Q: What surface of the target does the binder cover?

A: A mostly helical face of heptaprenyl pyrophosphate synthase subunit A from Macrococcus, plus an adjoining loop. The binder is a nanobody, and numbering runs sequentially along each chain. All structures and changes in binding here come from prediction, not measurement.

Q: The target sequence is: MSFYERFLNDIDQLKKRYPFFEMIQVNQDILAQTKLLDLDDQTKCAILAIDTSMRMQDMVDDSNKDRYVLSTDLLSALFYRYLASPFQQTQYQVLTECVARQNELKQLYSQSNDPVVKEKIDNIFVTPFMA

The starting nanobody is: QVQLVESGGGLVQPGGRLRLSCAASGFDISKYLTQWYRQSPGTERELVAAIFSTGGYTDYGDSVKGRFTISRDNAKTTVYLEMNSLKPEDTATYYCSALKGAFAYWGRGTQVTVSS

Predicted starting complex, target first:
Amino acid sequence: MSFYERFLNDIDQLKKRYPFFEMIQVNQDILAQTKLLDLDDQTKCAILAIDTSMRMQDMVDDSNKDRYVLSTDLLSALFYRYLASPFQQTQYQVLTECVARQNELKQLYSQSNDPVVKEKIDNIFVTPFMA
Amino acid sequence: QVQLVESGGGLVQPGGRLRLSCAASGFDISKYLTQWYRQSPGTERELVAAIFSTGGYTDYGDSVKGRFTISRDNAKTTVYLEMNSLKPEDTATYYCSALKGAFAYWGRGTQVTVSS
Repeated sequence: MSFYERFLNDIDQLKKRYPFFEMIQVNQDILAQTKLLDLDDQTKCAILAIDTSMRMQDMVDDSNKDRYVLSTDLLSALFYRYLASPFQQTQYQVLTECVARQNELKQLYSQSNDPVVKEKIDNIFVTPFMA
Repeated sequence: QVQLVESGGGLVQPGGRLRLSCAASGFDISKYLTQWYRQSPGTERELVAAIFSTGGYTDYGDSVKGRFTISRDNAKTTVYLEMNSLKPEDTATYYCSALKGAFAYWGRGTQVTVSS
């Protein structure tokens, strides 16, 4: 079973347990890049969970606010679950630093509209693991 | 200063009850998904209960459903776990966590021991 099949099975379990849960499609460029990383499957699943959660948080509006807040919180909880069993301190530290850096870059992007900054935002969770 | 502090653990006989508290300081816990986990030595952490930030939603692990109740007192910025009909298999360190988006806080845990 590939890490992506594992991830989708875990998402299906969230949908069954929480009727309000919804998720946008995994970004296909991030999926392709994540496949190539020399990481264990749990860390790859963690990348998909947090990348998708952060993209959904950017899409929150008045029409989806309750559903997206609840769903992104569940994706973030899944992200921590992937990194906690067993606890992977290095990957945890790298990925949580990526969250902080992405928020900083989003602030810079809102001021500049710089496409280089946009590219950094879009790839933030895979970039630290590329050789 | 931001922290979560668990309390209310202790030694209790089978069939007894306890109420655990998860007190938040430095942030508004009502805006967070708050979860109780438990862990016995040599096991993985197990989700016990969750209370969501909105929608009135709660959830429970299958092994505690019907016996445990999670609730929140926003005025005291505290989440509770009411544990009834306690069994020896409920013996564990209980941790609370609060998360919002990608940010999470964890408490240090409180010990619950169920023994005759």

What happens with the binder swaps L99W and G101N in CDR3?

A: L99 rests on the target's S76, A77 and Y80, and the G101 backbone hydrogen-bonds to D73 and S76. Predicted affinity is much lower. W99 keeps the same neighbors and N101 bonds to Q57, but the binder's A102 and A104 lose their hold on Y80. The added bulk may displace the loop.

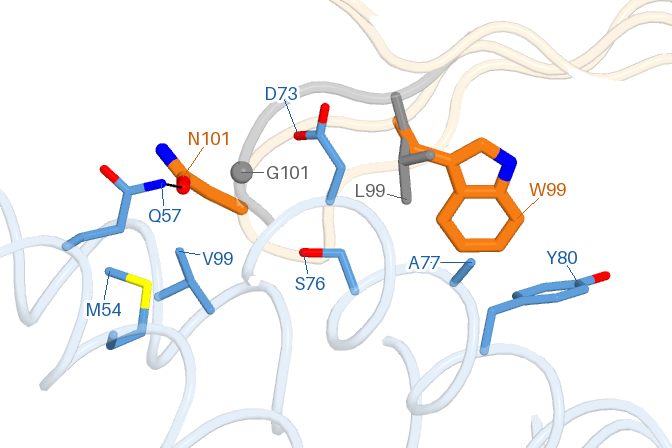
L99W and G101N near target Q57, S76, A77 and Y80, with old side chains gray, new ones orange and target residues blue. In every panel, a dashed line is a polar contact in that particular model; the description keeps to bonds found in a majority of the models.

Q: What about D59G, G101R and F103Y?

A: D59, in CDR2, forms a salt bridge with the target's R17 and a hydrogen bond to Y18. G101 bonds to D73 and S76, while F103 grazes Y80 and N103. The variant is predicted to bind worse. Y103 reaches V99, but G59 and R101 make little contact, and the lost polar bonds probably matter.

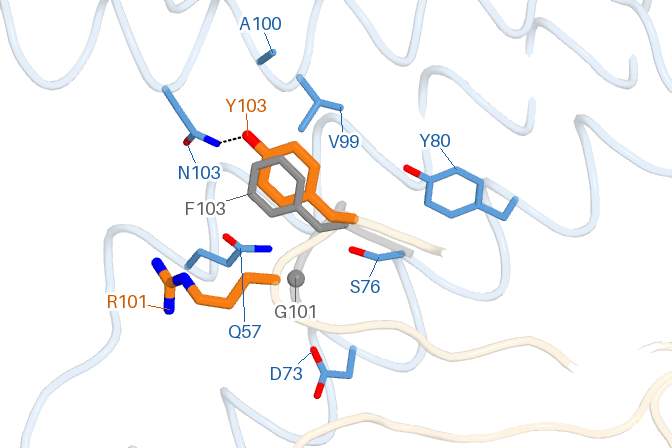
G101R and F103Y near target Q57, D73, Y80 and V99.

Q: And Y57F, G101V and F103Y?

A: Y57, in CDR2, lies against the target's F20 and L70, with G101 and F103 as before. This variant is inferior by the score. F57 keeps both contacts, V101 retains the S76 bond but not the D73 one, and Y103 finds no stable partner. No single swap can be blamed.

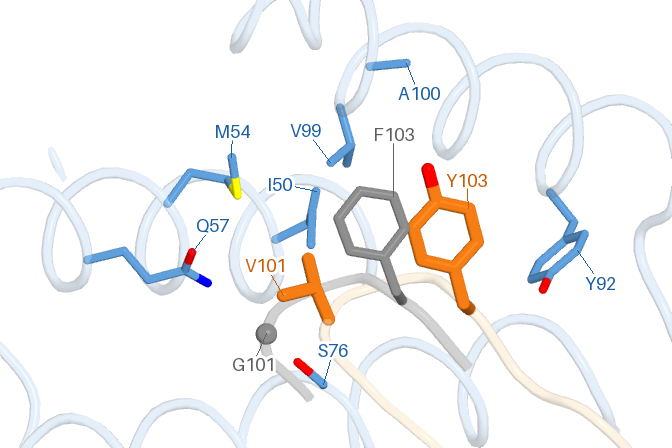
G101V and F103Y near target M54, Q57, S76 and V99.

Q: What does L33F do?

A: L33, in CDR1, touches the target's D73. The swap is favored by the calculation and becomes the running best. F33 also reaches A77, and the binder's F103 meets A100. The broader ring likely fills space against the helix, outweighing the loss of G101's backbone bonds.

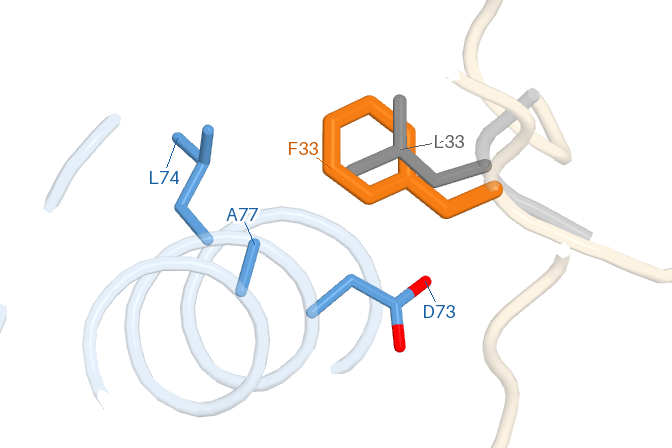
L33F near target D73, L74 and A77.

Q: How do S53L and L99F fare on that background?

A: S53, in CDR2, only brushes the target's V69 and D73, while L99 now contacts D73, S76, A77 and Y80. Predicted affinity is lower. L53 adds no packing, F99 finds no new partner, and A102 loses its bond to Y80, suggesting that CDR3 shifts around the ring.

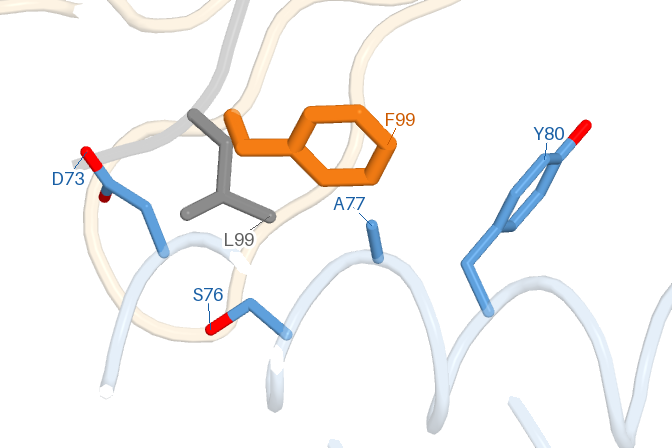
L99F near target D73, S76, A77 and Y80.

Q: And L99Y alone?

A: It replaces the same leucine, lying between the target's D73 and Y80, and is predicted to bind worse. Y99 still covers S76, A77 and Y80, while neighboring contacts rearrange and F103 leaves A100. An aromatic ring may fit this spot poorly.

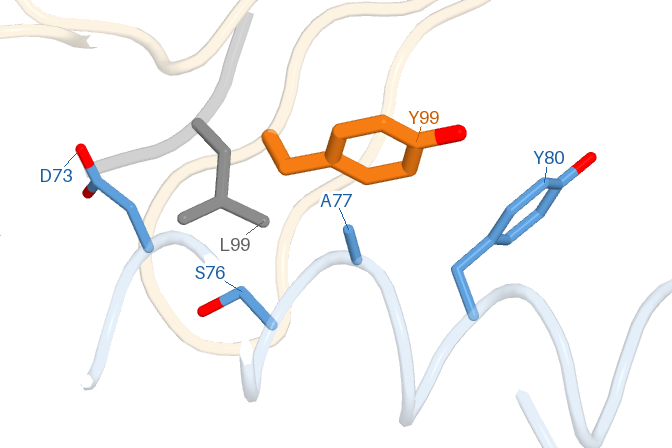
L99Y near target D73, S76, A77 and Y80.

Q: What about D59S with G101T?

A: D59 holds the target's R17 and Y18, and G101 now only skims M54, Q57 and D73. The pair is strongly disfavored by the calculation. T101 gains S76 and V99, but S59 keeps only packing on Y18, and L99 and A102 let go of Y80. Weakening both ends of the interface plausibly explains the drop.

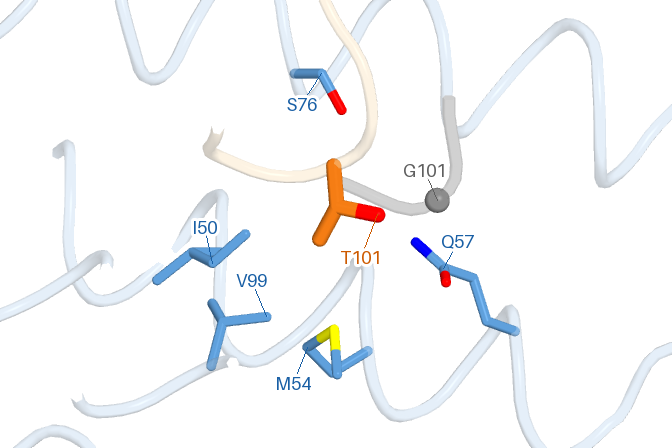
G101T near target M54, Q57, S76 and V99.

Q: How does L99I compare?

A: Leucine spans the target's D73, S76, A77 and Y80. Predicted affinity is about the same, so the running best stands. I99 touches just S76 and A77, which suggests that a compact aliphatic group there is enough.

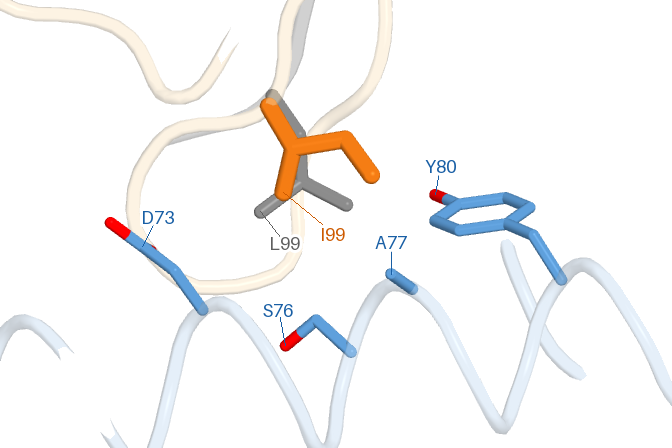
L99I near target D73, S76, A77 and Y80.

Q: What follows from D59Q and A104P?

A: D59 pairs with the target's R17 and Y18, and A104, in CDR3, leans on Y80. The variant is far inferior by the score, with no reliable pose to inspect. Glutamine removes the charge and proline restricts the backbone, so either could be responsible.

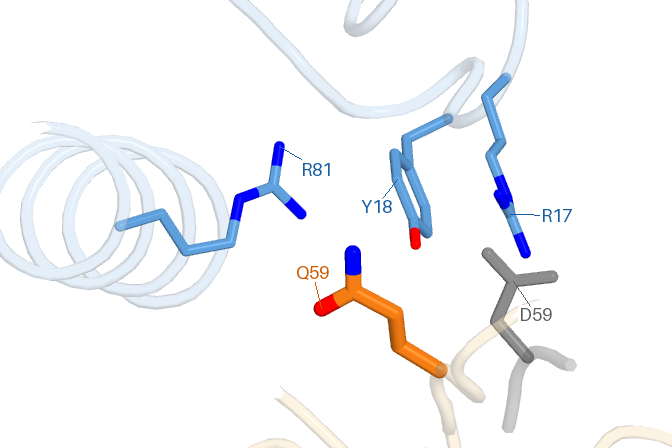
D59Q near target R17, Y18 and R81.

Q: And D59I with L99F?

A: These replace the partner of the target's R17 and the leucine beside A77 and Y80. The variant is predicted to bind much worse, and its placement is uncertain. Isoleucine cannot form a salt bridge, which may compound a poor fit of the ring at 99.

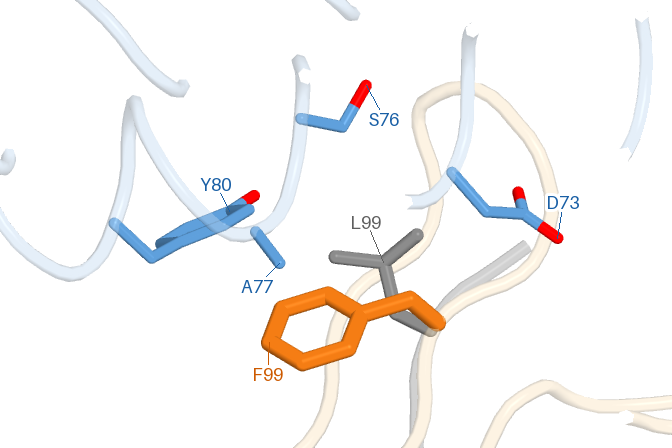
L99F near target D73, S76, A77 and Y80, with the variant overlaid on the earlier pose.

Q: What about F52L, Y57V and L99Y?

A: F52, in CDR2, nestles among the target's Y18, F20, L70 and L74. Y57 shares F20 and L70, and L99 lies by A77 and Y80. Predicted affinity is far lower, and no trustworthy pose emerges. Smaller side chains probably leave the hydrophobic patch underfilled, though L99Y is already unfavorable alone.

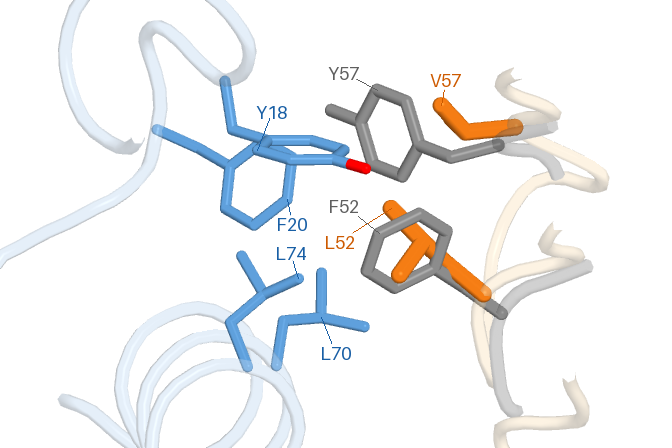
F52L and Y57V near target Y18, F20, L70 and L74.

Q: And F33L with G101F?

A: F33 covers the target's D73 and A77, while G101 has little contact. The pair is disfavored by the calculation. F101 packs against M54 and Q57, but L33 gives up A77, and L99 and A102 lose Y80. Undoing the earlier gain at 33 likely contributes.

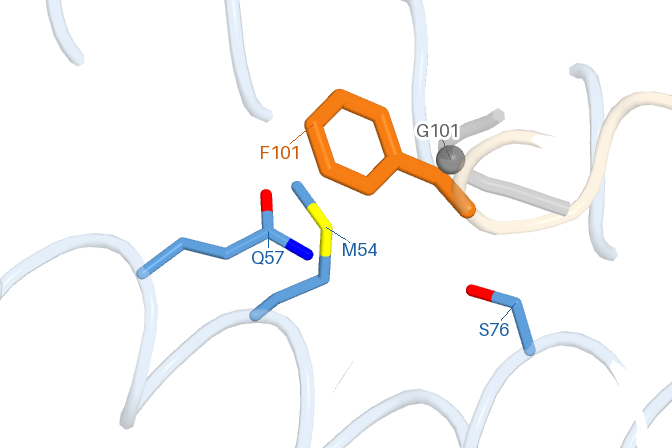
G101F near target M54, Q57 and S76, with the old binder overlaid on the new pose.

Q: What do T54I, L99I and G101D do?

A: T54, in CDR2, touches the target's L70, L99 lies along the helix from D73 to Y80, and G101 skims M54, Q57 and D73. The variant is superior by the score, and all three swaps enter the running best. I54 spreads across D66, V69 and L70, I99 contacts S76 and A77, and D101 makes only glancing contact. Since L99I alone is neutral, wider hydrophobic packing at 54 is a plausible cause, though it is not isolated.

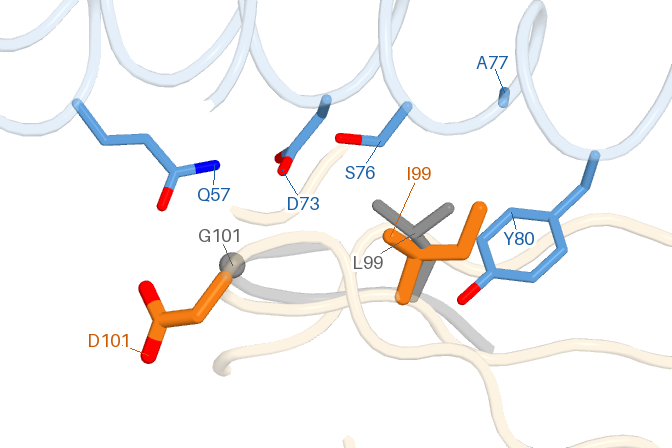
L99I and G101D near target Q57, D73, S76, A77 and Y80.

Q: How about F33M, Y57D and I99Q?

A: F33 now rests on the target's D73, L74 and A77, Y57 on F20 and L70, and I99 on S76 and A77. This variant is predicted to bind far worse and has no dependable pose. Losing two rings and putting polar groups on largely nonpolar surfaces could explain it.

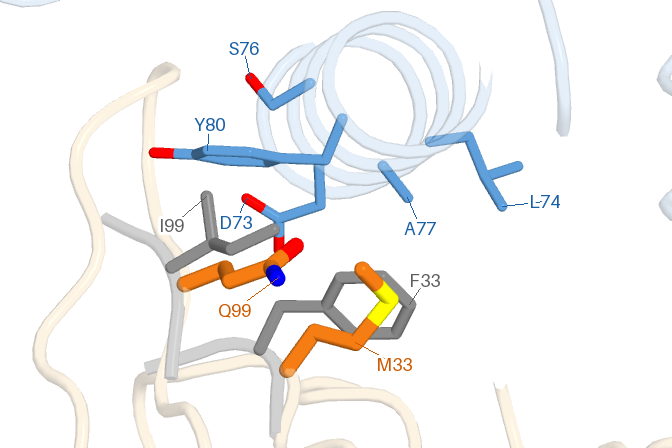
I99Q and F33M near target D73, L74, S76, A77 and Y80.

Q: And I54L?

A: I54 lies over the target's D66, V69 and L70. The score is essentially unchanged, and isoleucine stays. Leucine reaches the same residues, so the branching seems to matter little.

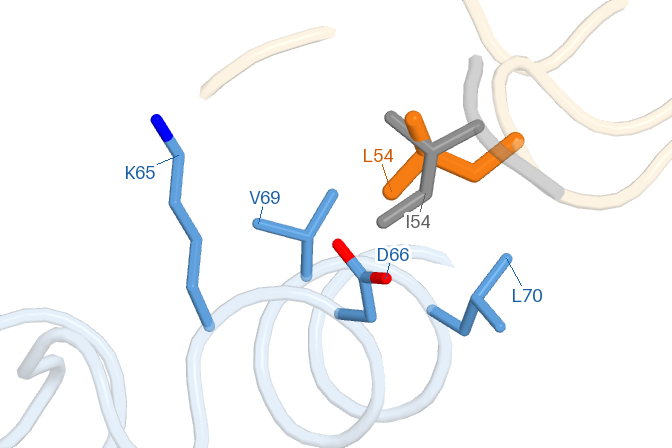
I54L near target K65, D66, V69 and L70.

Q: What happens with F103L and A104L?

A: F103 grazes the target's Y80, T96 and V99, while A104 packs on Y80 and bonds to it through the backbone. Predicted affinity is higher, and both swaps join the running best. L103 settles against V99, and L104 keeps both interactions with Y80. The leucines may fit more snugly, but their contributions cannot be separated.

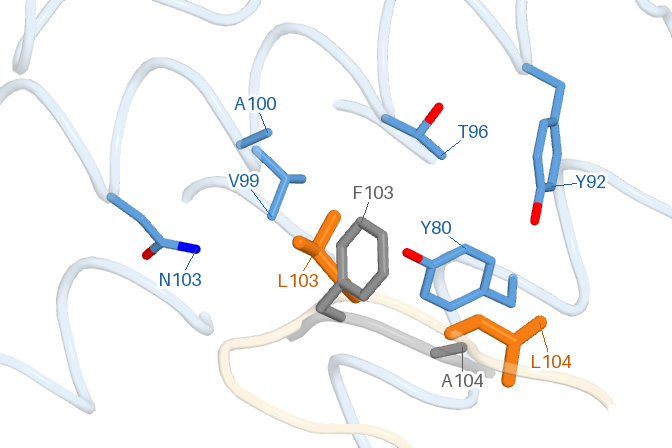
F103L and A104L near target Y80, T96, V99 and N103.

Q: What about F52Y?

A: F52 sits among the target's Y18, F20, L70, D73 and L74. The swap is heavily disfavored by the calculation. Y52 gains a hydrogen bond to Y18 but stops packing on Y18, F20 and D73, and the binder's Y60 loses its backbone bond to R17. The pocket apparently cannot take a hydroxyl without rearranging.

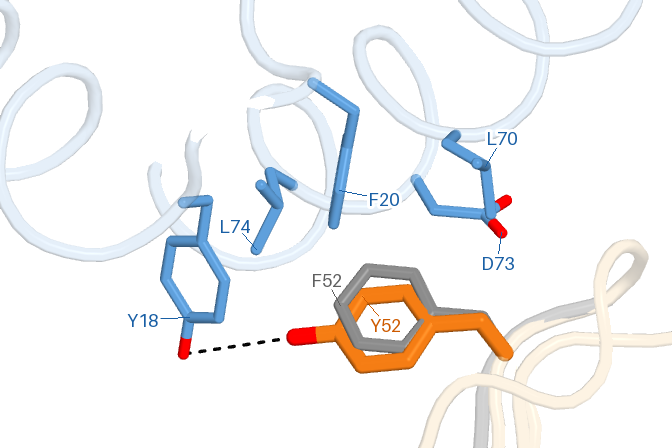
F52Y near target Y18, F20, L70, D73 and L74.

Q: Which design is best overall?

A: The one carrying L33F, T54I, L99I, G101D, F103L and A104L. It is predicted to bind far better than the start, with a confidently modelled interface.

Its sequence is: QVQLVESGGGLVQPGGRLRLSCAASGFDISKYFTQWYRQSPGTERELVAAIFSIGGYTDYGDSVKGRFTISRDNAKTTVYLEMNSLKPEDTATYYCSAIKDALLYWGRGTQVTVSS

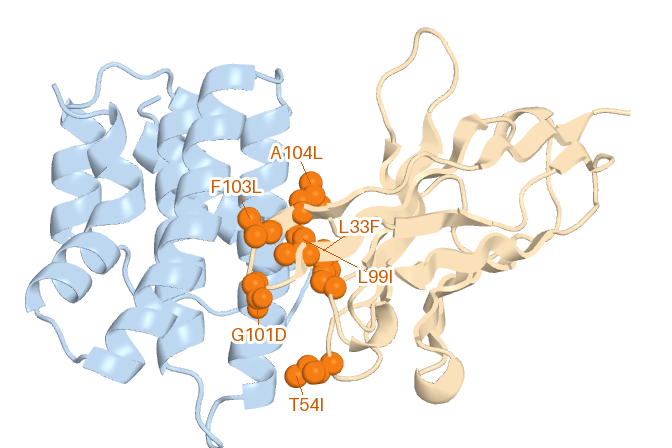
The final complex, with the target pale blue, the binder pale orange and side chains that differ from the start as orange spheres.

Q: What does this target want from a binder?

A: The predictions favor phenylalanine at binder position 52, in the pocket of Y18, F20, L70 and L74, with an aromatic at 57 beside it. They favor phenylalanine at 33 over D73 and A77, and isoleucine or leucine at 54 over V69 and L70. Aspartate at 59 pairs with R17 and Y18, and every variant replacing it ranks lower, although each carries other swaps.

In CDR3, they favor leucine or isoleucine at 99, leucines at 103 and 104 against V99 and Y80, and intact backbone bonds to Y80. Aspartate at 101 is accepted and bonds to the target's N103 through its backbone in the final model, but its own benefit is unproven. The clearest things to avoid are a hydroxyl on the ring at 52 and tyrosine at 99, and probably also other aromatics at 99 or losing the charge at 59.